# Fv substitutions against an Oerskovia DUF4440 protein

The starting design was an antibody Fv that sat on its target, a DUF4440 domain-containing protein from Oerskovia, mainly through light-chain CDR-L1. All structures were predicted, and the effect of each substitution was inferred from the modelled interface, not measured.

Target: MTDEEHDLTTELEVVEADWGRAIVDDDADAIGRFTTDDWQIVGEDGITSRETFLALVRSGDLTHETMSKITGSVRGLGDVAVLTGRGTTTGRYRGQAFSSDEWVTDVFVRGADGWRCAHTHLTTARDGS

Starting design: VH: EVQLVESGGGLVKPGGSLRLSCAASGFKIEDDPMHWVRQTPEKRLEWVATISRTNDPTYFPDSVKGRFTISRDNAKNSLYLQMNSLRAEDTAVYYCARDFNPGAPPGDDDDYVWGQGTTVTVSS VL: DIVMTQTPLSLSVTPGQPASISCKSSQRLLKLYGITLFNWYLQKPGQSPQLLIYYVSNRASGVPDRFSGSGSGTDFTLKISRVEAEDVGVYYCMQESVGPFTFGGGTKVEIK

The two are predicted to dock like this:
């Protein structure tokens, strides 16, 4: 890892931690500050738009209790950075408790206000294989 | 026993206003999101408004956004729908409803309560 | 908005015979944590709508096991294995996937 990649990794780990704190706080406006307007979450069950995700948080239909992400790698591509890692999350969706363990890819773009996530891809982790 | 009772319906001219009330008993209205749903003369069901547990945000479909507001008074255990700039297409039976999400928390039959409805007719 | 299209618009059923109602959404419904936000309601004559099936396949409290729901993506089905007189009314599907929440146009079930 170069010094430039190490600095970028440190910067984006702070962004990820701050974003995770907003999510655990169930603060839809704060969560939205970390994303682009067209952010999407792609997972095994389908695609969740920014609008849908934030609406679920605002309504209280989706709440988060814990969130932890461990960064595996960061690739800087100019004004774009690709973050890969593994995350665990607990919370409730429509009253049902959930627990997830996922490989995570976040694509960040650099803007005037700092880094914003444009795309999240989630794959269920099958660790222990 | 959980009950929701709507009132305030009636006949109103286009452009007029009405305020609907929904009195809740058997549960505290402050604990849940609350909704208004209407049924047109053609028997179509249309969601009209949602108020969050914290009273902000509120949500509306484009057909009524800017004309309708939803509120509640926790001390009176009552939900309200203020309807302004009424149009003929707003003619319907209006129901208040407790949270459509039956899984939070696991409940008996309390999570699915709709009121009996109040009729709004918008006509010249 | 997501359009929910029910078929048939009406059913006339001999008591004891099965019935099946289809509901199609104009786009895939959100599935999150294994849950698809799709419900069925029954409005009996002179009554307000009542929840029958929630999240595709779960019967609401007090709903007999002759009612079953299934489906995924855009295609959902309500089945009544043996229709009884108290099953008369209008059945509505409903999605909570994306606001605004939208209902199907209804399927009237009658006894012949």
């Amino acid at each position: 890892m170069t010094d430039e990649e190490h600095d970028l990794t440190t910067e984006l780990e702070v962004v990820e931690a701050d974003w995770g704190r907003a999510i655990v706080d169930d603060d839809a406006d704060a969560i939205g500050r970390f994303t682009t307007d067209d952010w999407q979450i792609v997972g095994e069950d389908g695609i969740t738009s920014r609008e849908t995700f934030l609406a679920l948080v605002r309504s209280g239909d989706l709440t988060h209790e814990t969130m932890s992400k461990i960064t595996g790698s960061v690739r800087g591509l100019g004004d774009v950075a690709v973050l890969t890692g593994r995350g665990t999350t607990t919370g409730r969706y429509r009253g049902q408790a959930f627990s997830s363990d996922e490989w995570v890819t976040d694509v960040f773009v650099r803007g005037a206000d700092g880094w914003r996530c444009a795309h999240t891809h989630l794959t269920t982790a099958r660790d222990g294989s | 026993e959980v009950q929701l009772v709507e009132s305030g319906g009636g006949l109103v001219k286009p452009g007029g206003s009405l305020r609907l009330s929904c009195a809740a008993s058997g549960f505290k209205i402050e604990d849940d999101p609350m909704h208004w749903v209407r049924q047109t003369p053609e028997k179509r069901l249309e969601w009209v408004a949602t108020i969050s547990r914290t009273n902000d945000p509120t949500y509306f479909p484009d057909s009524v956004k800017g004309r309708f507001t939803i509120s509640r008074d926790n001390a009176k255990n009552s939900l309200y729908l203020q309807m302004n700039s009424l149009r003929a297409e707003d003619t319907a039976v209006y129901y208040c409803a407790r949270d459509f999400n039956p899984g939070a928390p696991p409940g008996d039959d309390d999570d699915y309560v709709w009121g009996q409805g109040t009729t709004v007719t918008v006509s010249s | 908005d997501i359009v929910m299209t029910q078929t048939p618009l009406s059913l006339s059923v001999t008591p004891g015979q099965p019935a099946s109602i289809s509901c199609k959404s104009s786009q895939r419904l959100l599935k999150l944590y294994g849950i698809t936000l799709f419900n069925w309601y029954l409005q009996k004559p002179g009554q307000s709508p009542q929840l029958l099936i929630y999240y595709v396949s779960n019967r609401a409290s007090g709903v007999p096991d002759r009612f079953s729901g299934s489906g995924s993506g855009t295609d959902f089905t309500l089945k009544i294995s043996r229709v009884e007189a108290e099953d008369v009314g209008v059945y509505y599907c409903m999605q909570e996937s994306v606001g605004p929440f939208t209902f199907g146009g209804g399927t009237k079930v009658e006894i012949k």

Binder residues carry HC (heavy chain) or LC (light chain) and are numbered sequentially along each chain; unprefixed residues are the target's. LC L32, LC Y33, LC I35 and LC L37 gathered around Y93, while LC K31 and LC G34 met D45. LC E96 formed a salt bridge with R94, and HC P57 rested on R58. Each variant was compared with its parent, the best design so far.

## HC R53K/T54K/N101D and LC L32I

HC R53K/T54K/N101D with LC L32I was predicted to bind far better. LC I32 kept the leucine's contact with Y93 and added L56 and L62, suggesting a better fit to this hydrophobic patch. HC K54 newly reached S59, and LC Y33 left Y93 and hydrogen-bonded to H64. HC 53 and HC 101 stayed peripheral. No substitution could be credited alone, and all four were carried forward.

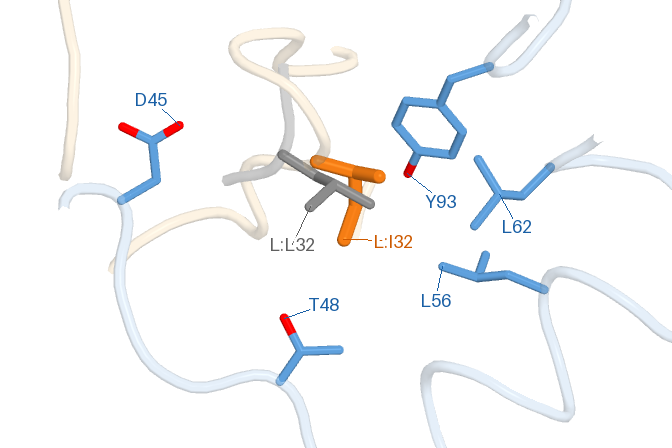
LC L32I beside L56, L62 and Y93, with the old side chain gray, the new one orange and target residues blue. Each close-up shows one of several predicted models, with close polar atoms joined by dashes; the text goes by what most predictions agree on, which may be fewer bonds.

## HC D111G and LC K31E/Y33H/L37V

HC D111G with LC K31E/Y33H/L37V scored far below the parent. LC E31 replaced a salt bridge to D45 with a probably repulsive like charge. The smaller LC H33 kept F98 but lost the tyrosine's contacts with L62, H64, T89 and S100. LC V37 retained its partners, and HC 111 had none.

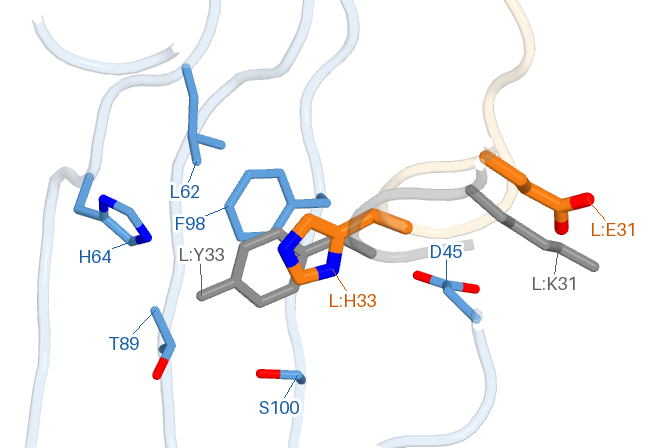
LC K31E/Y33H near D45, L62, H64 and F98.

## HC G103D/Y112E and LC F38L/A60D

The calculation disfavored HC G103D/Y112E with LC F38L/A60D. HC D103 gained a salt bridge to R92, which the glycine had only grazed, and the other positions made no steady target contact. The contacts did not explain the loss.

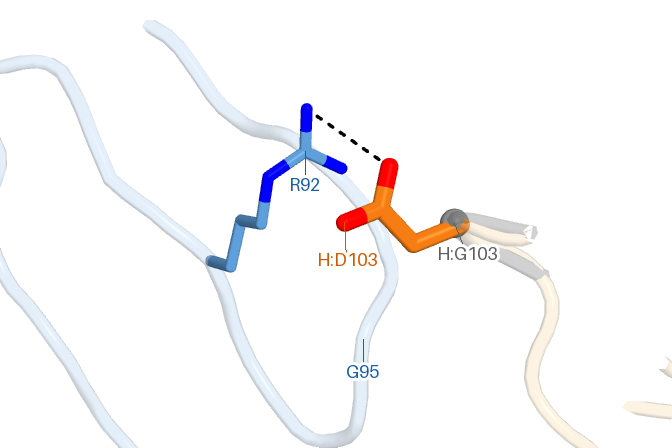
HC G103D beside R92 and G95.

## HC P102S and LC L37W

With HC P102S and LC L37W, the Fv was expected to be a much weaker binder. It could not be placed reliably on the target. In the parent, HC P102 lay against G95 and Q96, and LC L37 against Y93 and R94, where tryptophan may have been too bulky.

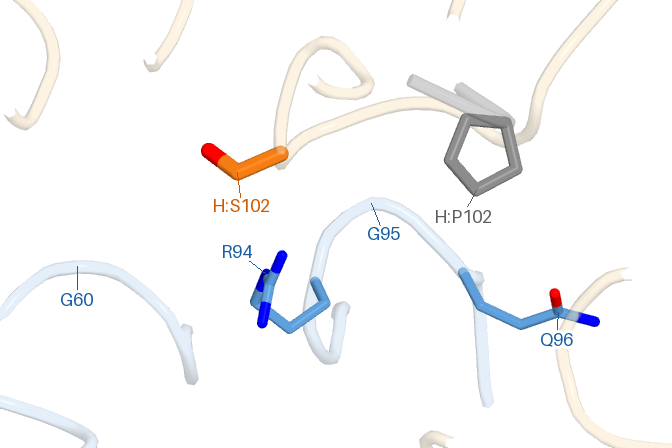
HC P102S overlaid on the parent's pose, near R94, G95 and Q96.

## LC I32S/G34V/L37W/Y54A

LC I32S/G34V/L37W/Y54A was predicted to bind far worse, and its position on the target was uncertain. Serine removed the hydrophobic side chain that had met L56, L62 and Y93, and valine may have strained the backbone where LC G34 bonded to D45. Tryptophan was again suspect, whereas LC Y54 had only brushed Q96.

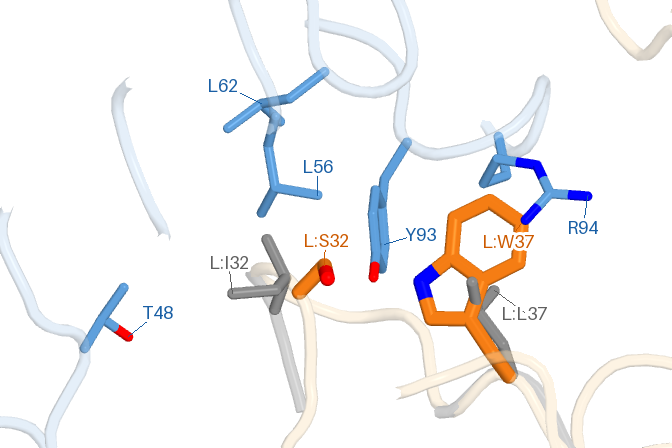
LC I32S/L37W overlaid on the parent's pose, near L56, L62, Y93 and R94.

## HC P57I/D99E

HC P57I/D99E scored above the parent. HC I57 lay against R58 and S59, where the parent's proline had no steady contact. HC E99 kept the aspartate's salt bridge to R94 and also packed against it, plausibly through its extra methylene. HC K54 gained hydrogen bonds to the backbones of D26 and S59. This variant became the parent, with the two contributions unresolved.

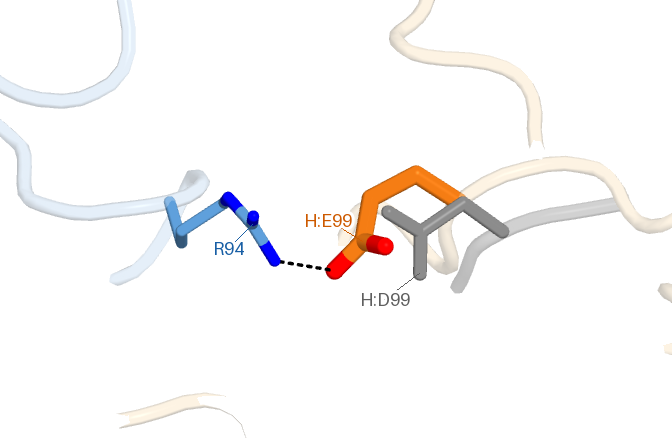
HC D99E beside R94.

## HC P102N/A104P

HC P102N/A104P was expected to be a weaker binder. HC N102 only skimmed G95 and Q96, where proline had packed. HC P104, like the alanine, had no steady target contact but may have constrained CDR-H3.

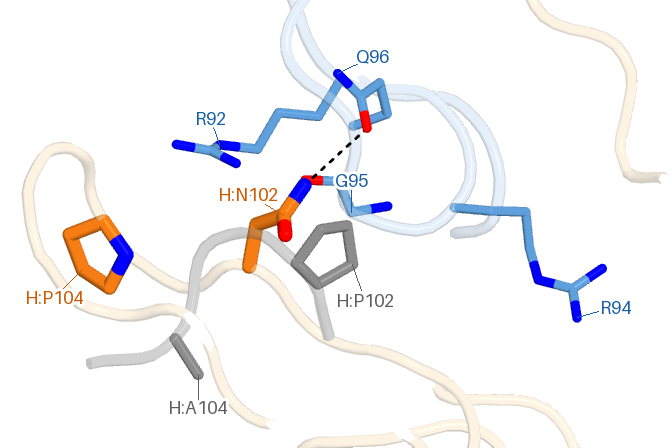
HC P102N/A104P near R92, G95 and Q96.

## LC Y33R/E96D

LC Y33R/E96D was strongly disfavored by the calculation. LC R33 kept F98 and the hydrogen bond to H64 and gained a salt bridge to E102, but gave up packing against L62, H64, T89 and S100. LC D96 still paired with R94, so losing the aromatic ring seemed the likelier cause.

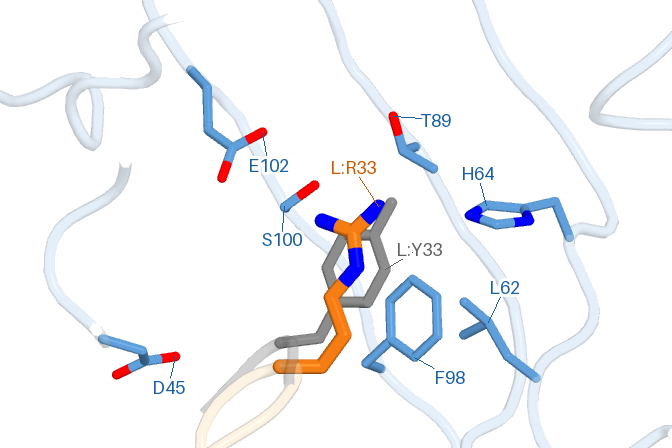
LC Y33R among L62, H64, F98 and E102.

## HC P102N and LC K31Q

HC P102N with LC K31Q scored about level with the parent, which was retained. HC N102 again lost the proline's packing, while LC Q31 added a hydrogen bond to D45. The effects may have been small or may have cancelled.

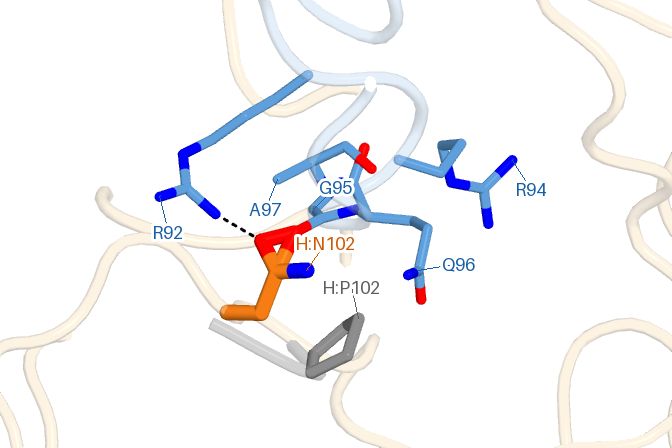
HC P102N near G95, Q96 and A97.

## HC D56A/G107D and LC Y33R/E96D

Much worse binding was predicted for HC D56A/G107D with LC Y33R/E96D. Neither HC position engaged the target, and LC D96 kept its salt bridge. Of the tyrosine's packing partners, LC R33 retained only F98, again suggesting that the ring mattered.

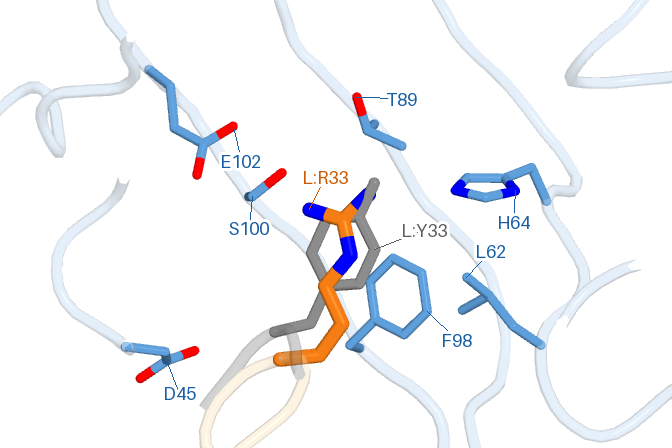
LC Y33R near H64, T89, F98 and S100.

## LC K31Q/E96D

The calculation had no clear preference between LC K31Q/E96D and the parent, so neither substitution was kept. LC Q31 hydrogen-bonded to D45. LC D96 preserved the salt bridge to R94 and added a backbone hydrogen bond, although HC E99 stopped packing there. The shorter acid seemed tolerable in this pairing.

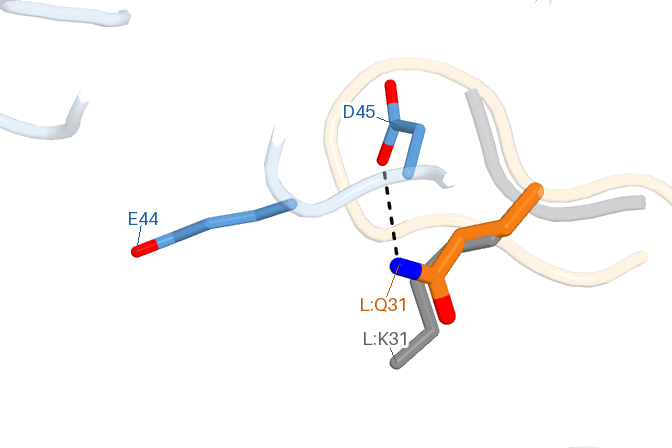
LC K31Q beside E44 and D45.

## HC K54G/N55E/D101H and LC L37Y

HC K54G/N55E/D101H with LC L37Y scored far below the parent and gave no dependable binding geometry. In the parent, HC K54 and HC N55 had bonded to the target backbone at D26, R58 and S59, while HC D101 was marginal. Disrupting those bonds, or crowding Y93 and R94 with tyrosine, could have been responsible.

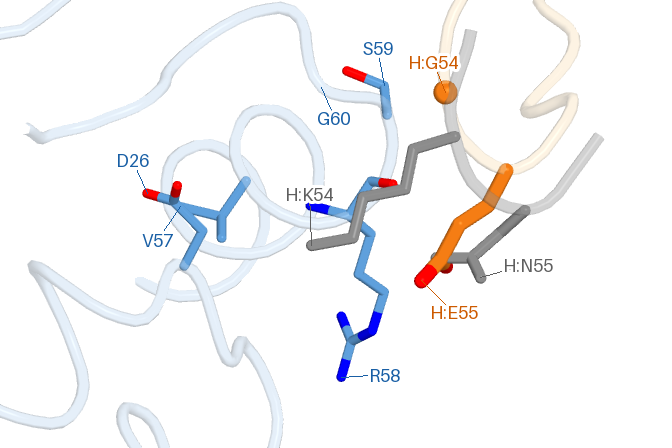
HC K54G/N55E near D26, R58, S59 and G60.

## HC G103D and LC Y33R

HC G103D with LC Y33R was predicted to bind worse. Both gained salt bridges, HC D103 to R92 and LC R33 to E102. These apparently did not repay the lost tyrosine packing, perhaps because charged groups give up favorable hydration when they pair.

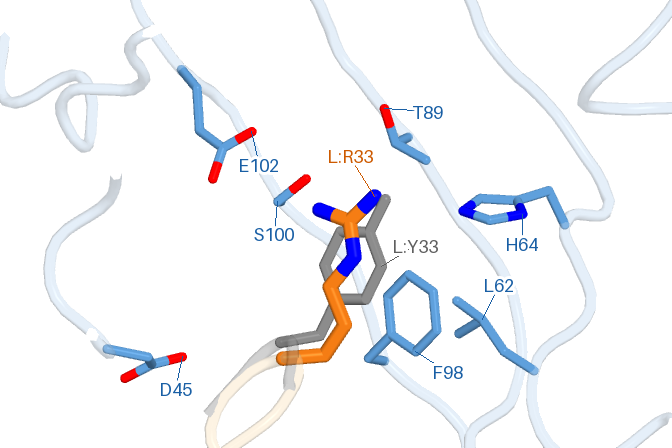
LC Y33R near D45, H64, F98 and E102.

## HC A104P and LC E96D

The calculation disfavored HC A104P with LC E96D. LC D96 still held R94 and HC P104 had no steady partner, so the contacts offered no explanation. Both variants containing HC A104P had fallen behind, hinting at an effect on loop shape.

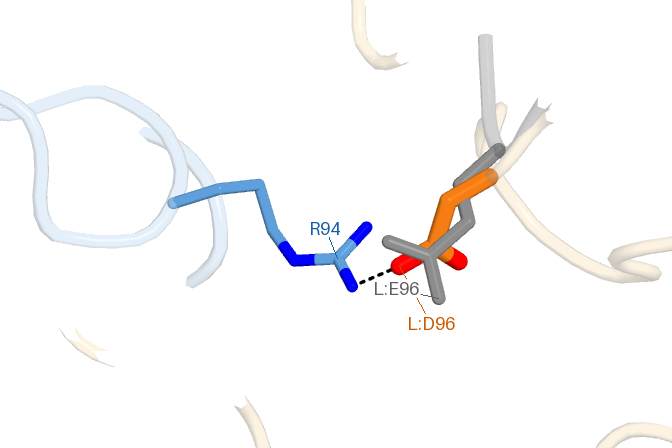
LC E96D beside R94.

## HC F100S and LC L30I

HC F100S with LC L30I was expected to be a far weaker binder. HC F100 had no steady target contact and LC L30 only glancing ones, yet HC P102 lost its packing against G95 and Q96. The phenylalanine may have supported CDR-H3 from within the Fv.

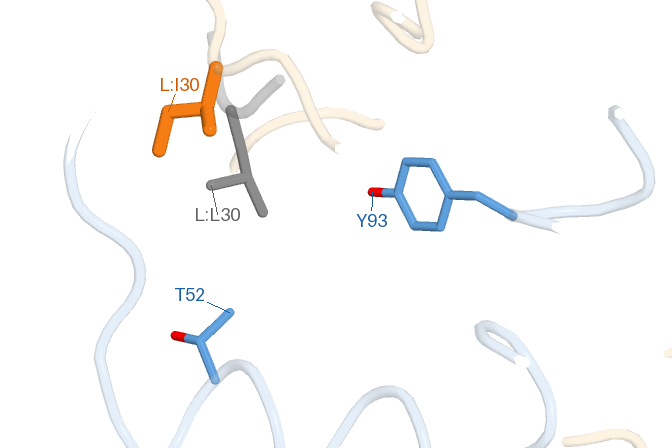
LC L30I near T52 and Y93.

## HC P102D and LC L37V

HC P102D with LC L37V scored below the parent. HC D102 left G95 and Q96 and merely grazed R92. LC V37 still met Y93 and R94, but HC E99 and LC Y33 lost some packing, suggesting a looser fit.

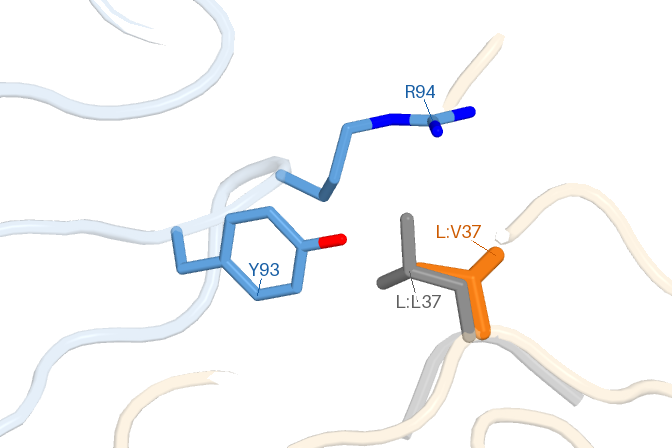
LC L37V beside Y93 and R94.

## LC L37V/E96D

LC L37V/E96D was predicted to bind worse. Both residues kept their partners, but packing was lost between HC E99 and R94, LC I32 and L62, and LC Y33 and H64. The shorter valine may have altered how the Fv sat, though it was never tested alone.

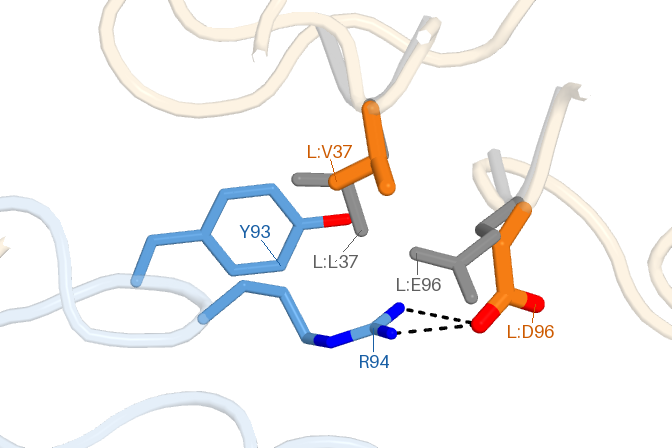
LC L37V/E96D beside Y93 and R94.

## Final design and what the target wants

The best design was the HC P57I/D99E variant, carrying HC R53K/T54K/P57I/D99E/N101D and LC L32I in all. Its interface was confidently modelled, and it was predicted to bind far better than the start.

Final design: VH: EVQLVESGGGLVKPGGSLRLSCAASGFKIEDDPMHWVRQTPEKRLEWVATISKKNDITYFPDSVKGRFTISRDNAKNSLYLQMNSLRAEDTAVYYCAREFDPGAPPGDDDDYVWGQGTTVTVSS VL: DIVMTQTPLSLSVTPGQPASISCKSSQRLLKIYGITLFNWYLQKPGQSPQLLIYYVSNRASGVPDRFSGSGSGTDFTLKISRVEAEDVGVYYCMQESVGPFTFGGGTKVEIK

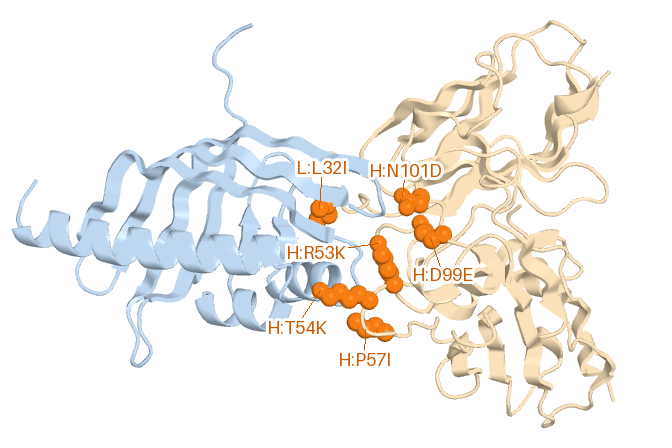
The final complex, with the target pale blue, the binder pale orange and side chains that differ from the start as orange spheres.

The predictions favored a hydrophobic core in CDR-L1: tyrosine at LC 33 against L62, H64 and F98, isoleucine at LC 32 against L56, L62 and Y93, and leucine at LC 37. Around it they favored acids at HC 99 and LC 96 for R94, and lysine or glutamine at LC 31 for D45. In CDR-H2, the preferred design used HC K54 and HC N55 for hydrogen bonds to the target backbone, and HC I57 for packing against R58 and S59.

Substitutions always came in groups, so individual assignments remained inferences. The calculation disfavored variants that replaced LC Y33, put an acid at LC 31, or made LC 37 larger or smaller. It also disfavored those carrying HC F100S or HC A104P, although neither position steadily touched the target. New salt bridges to R92 or E102 never came with better predicted binding.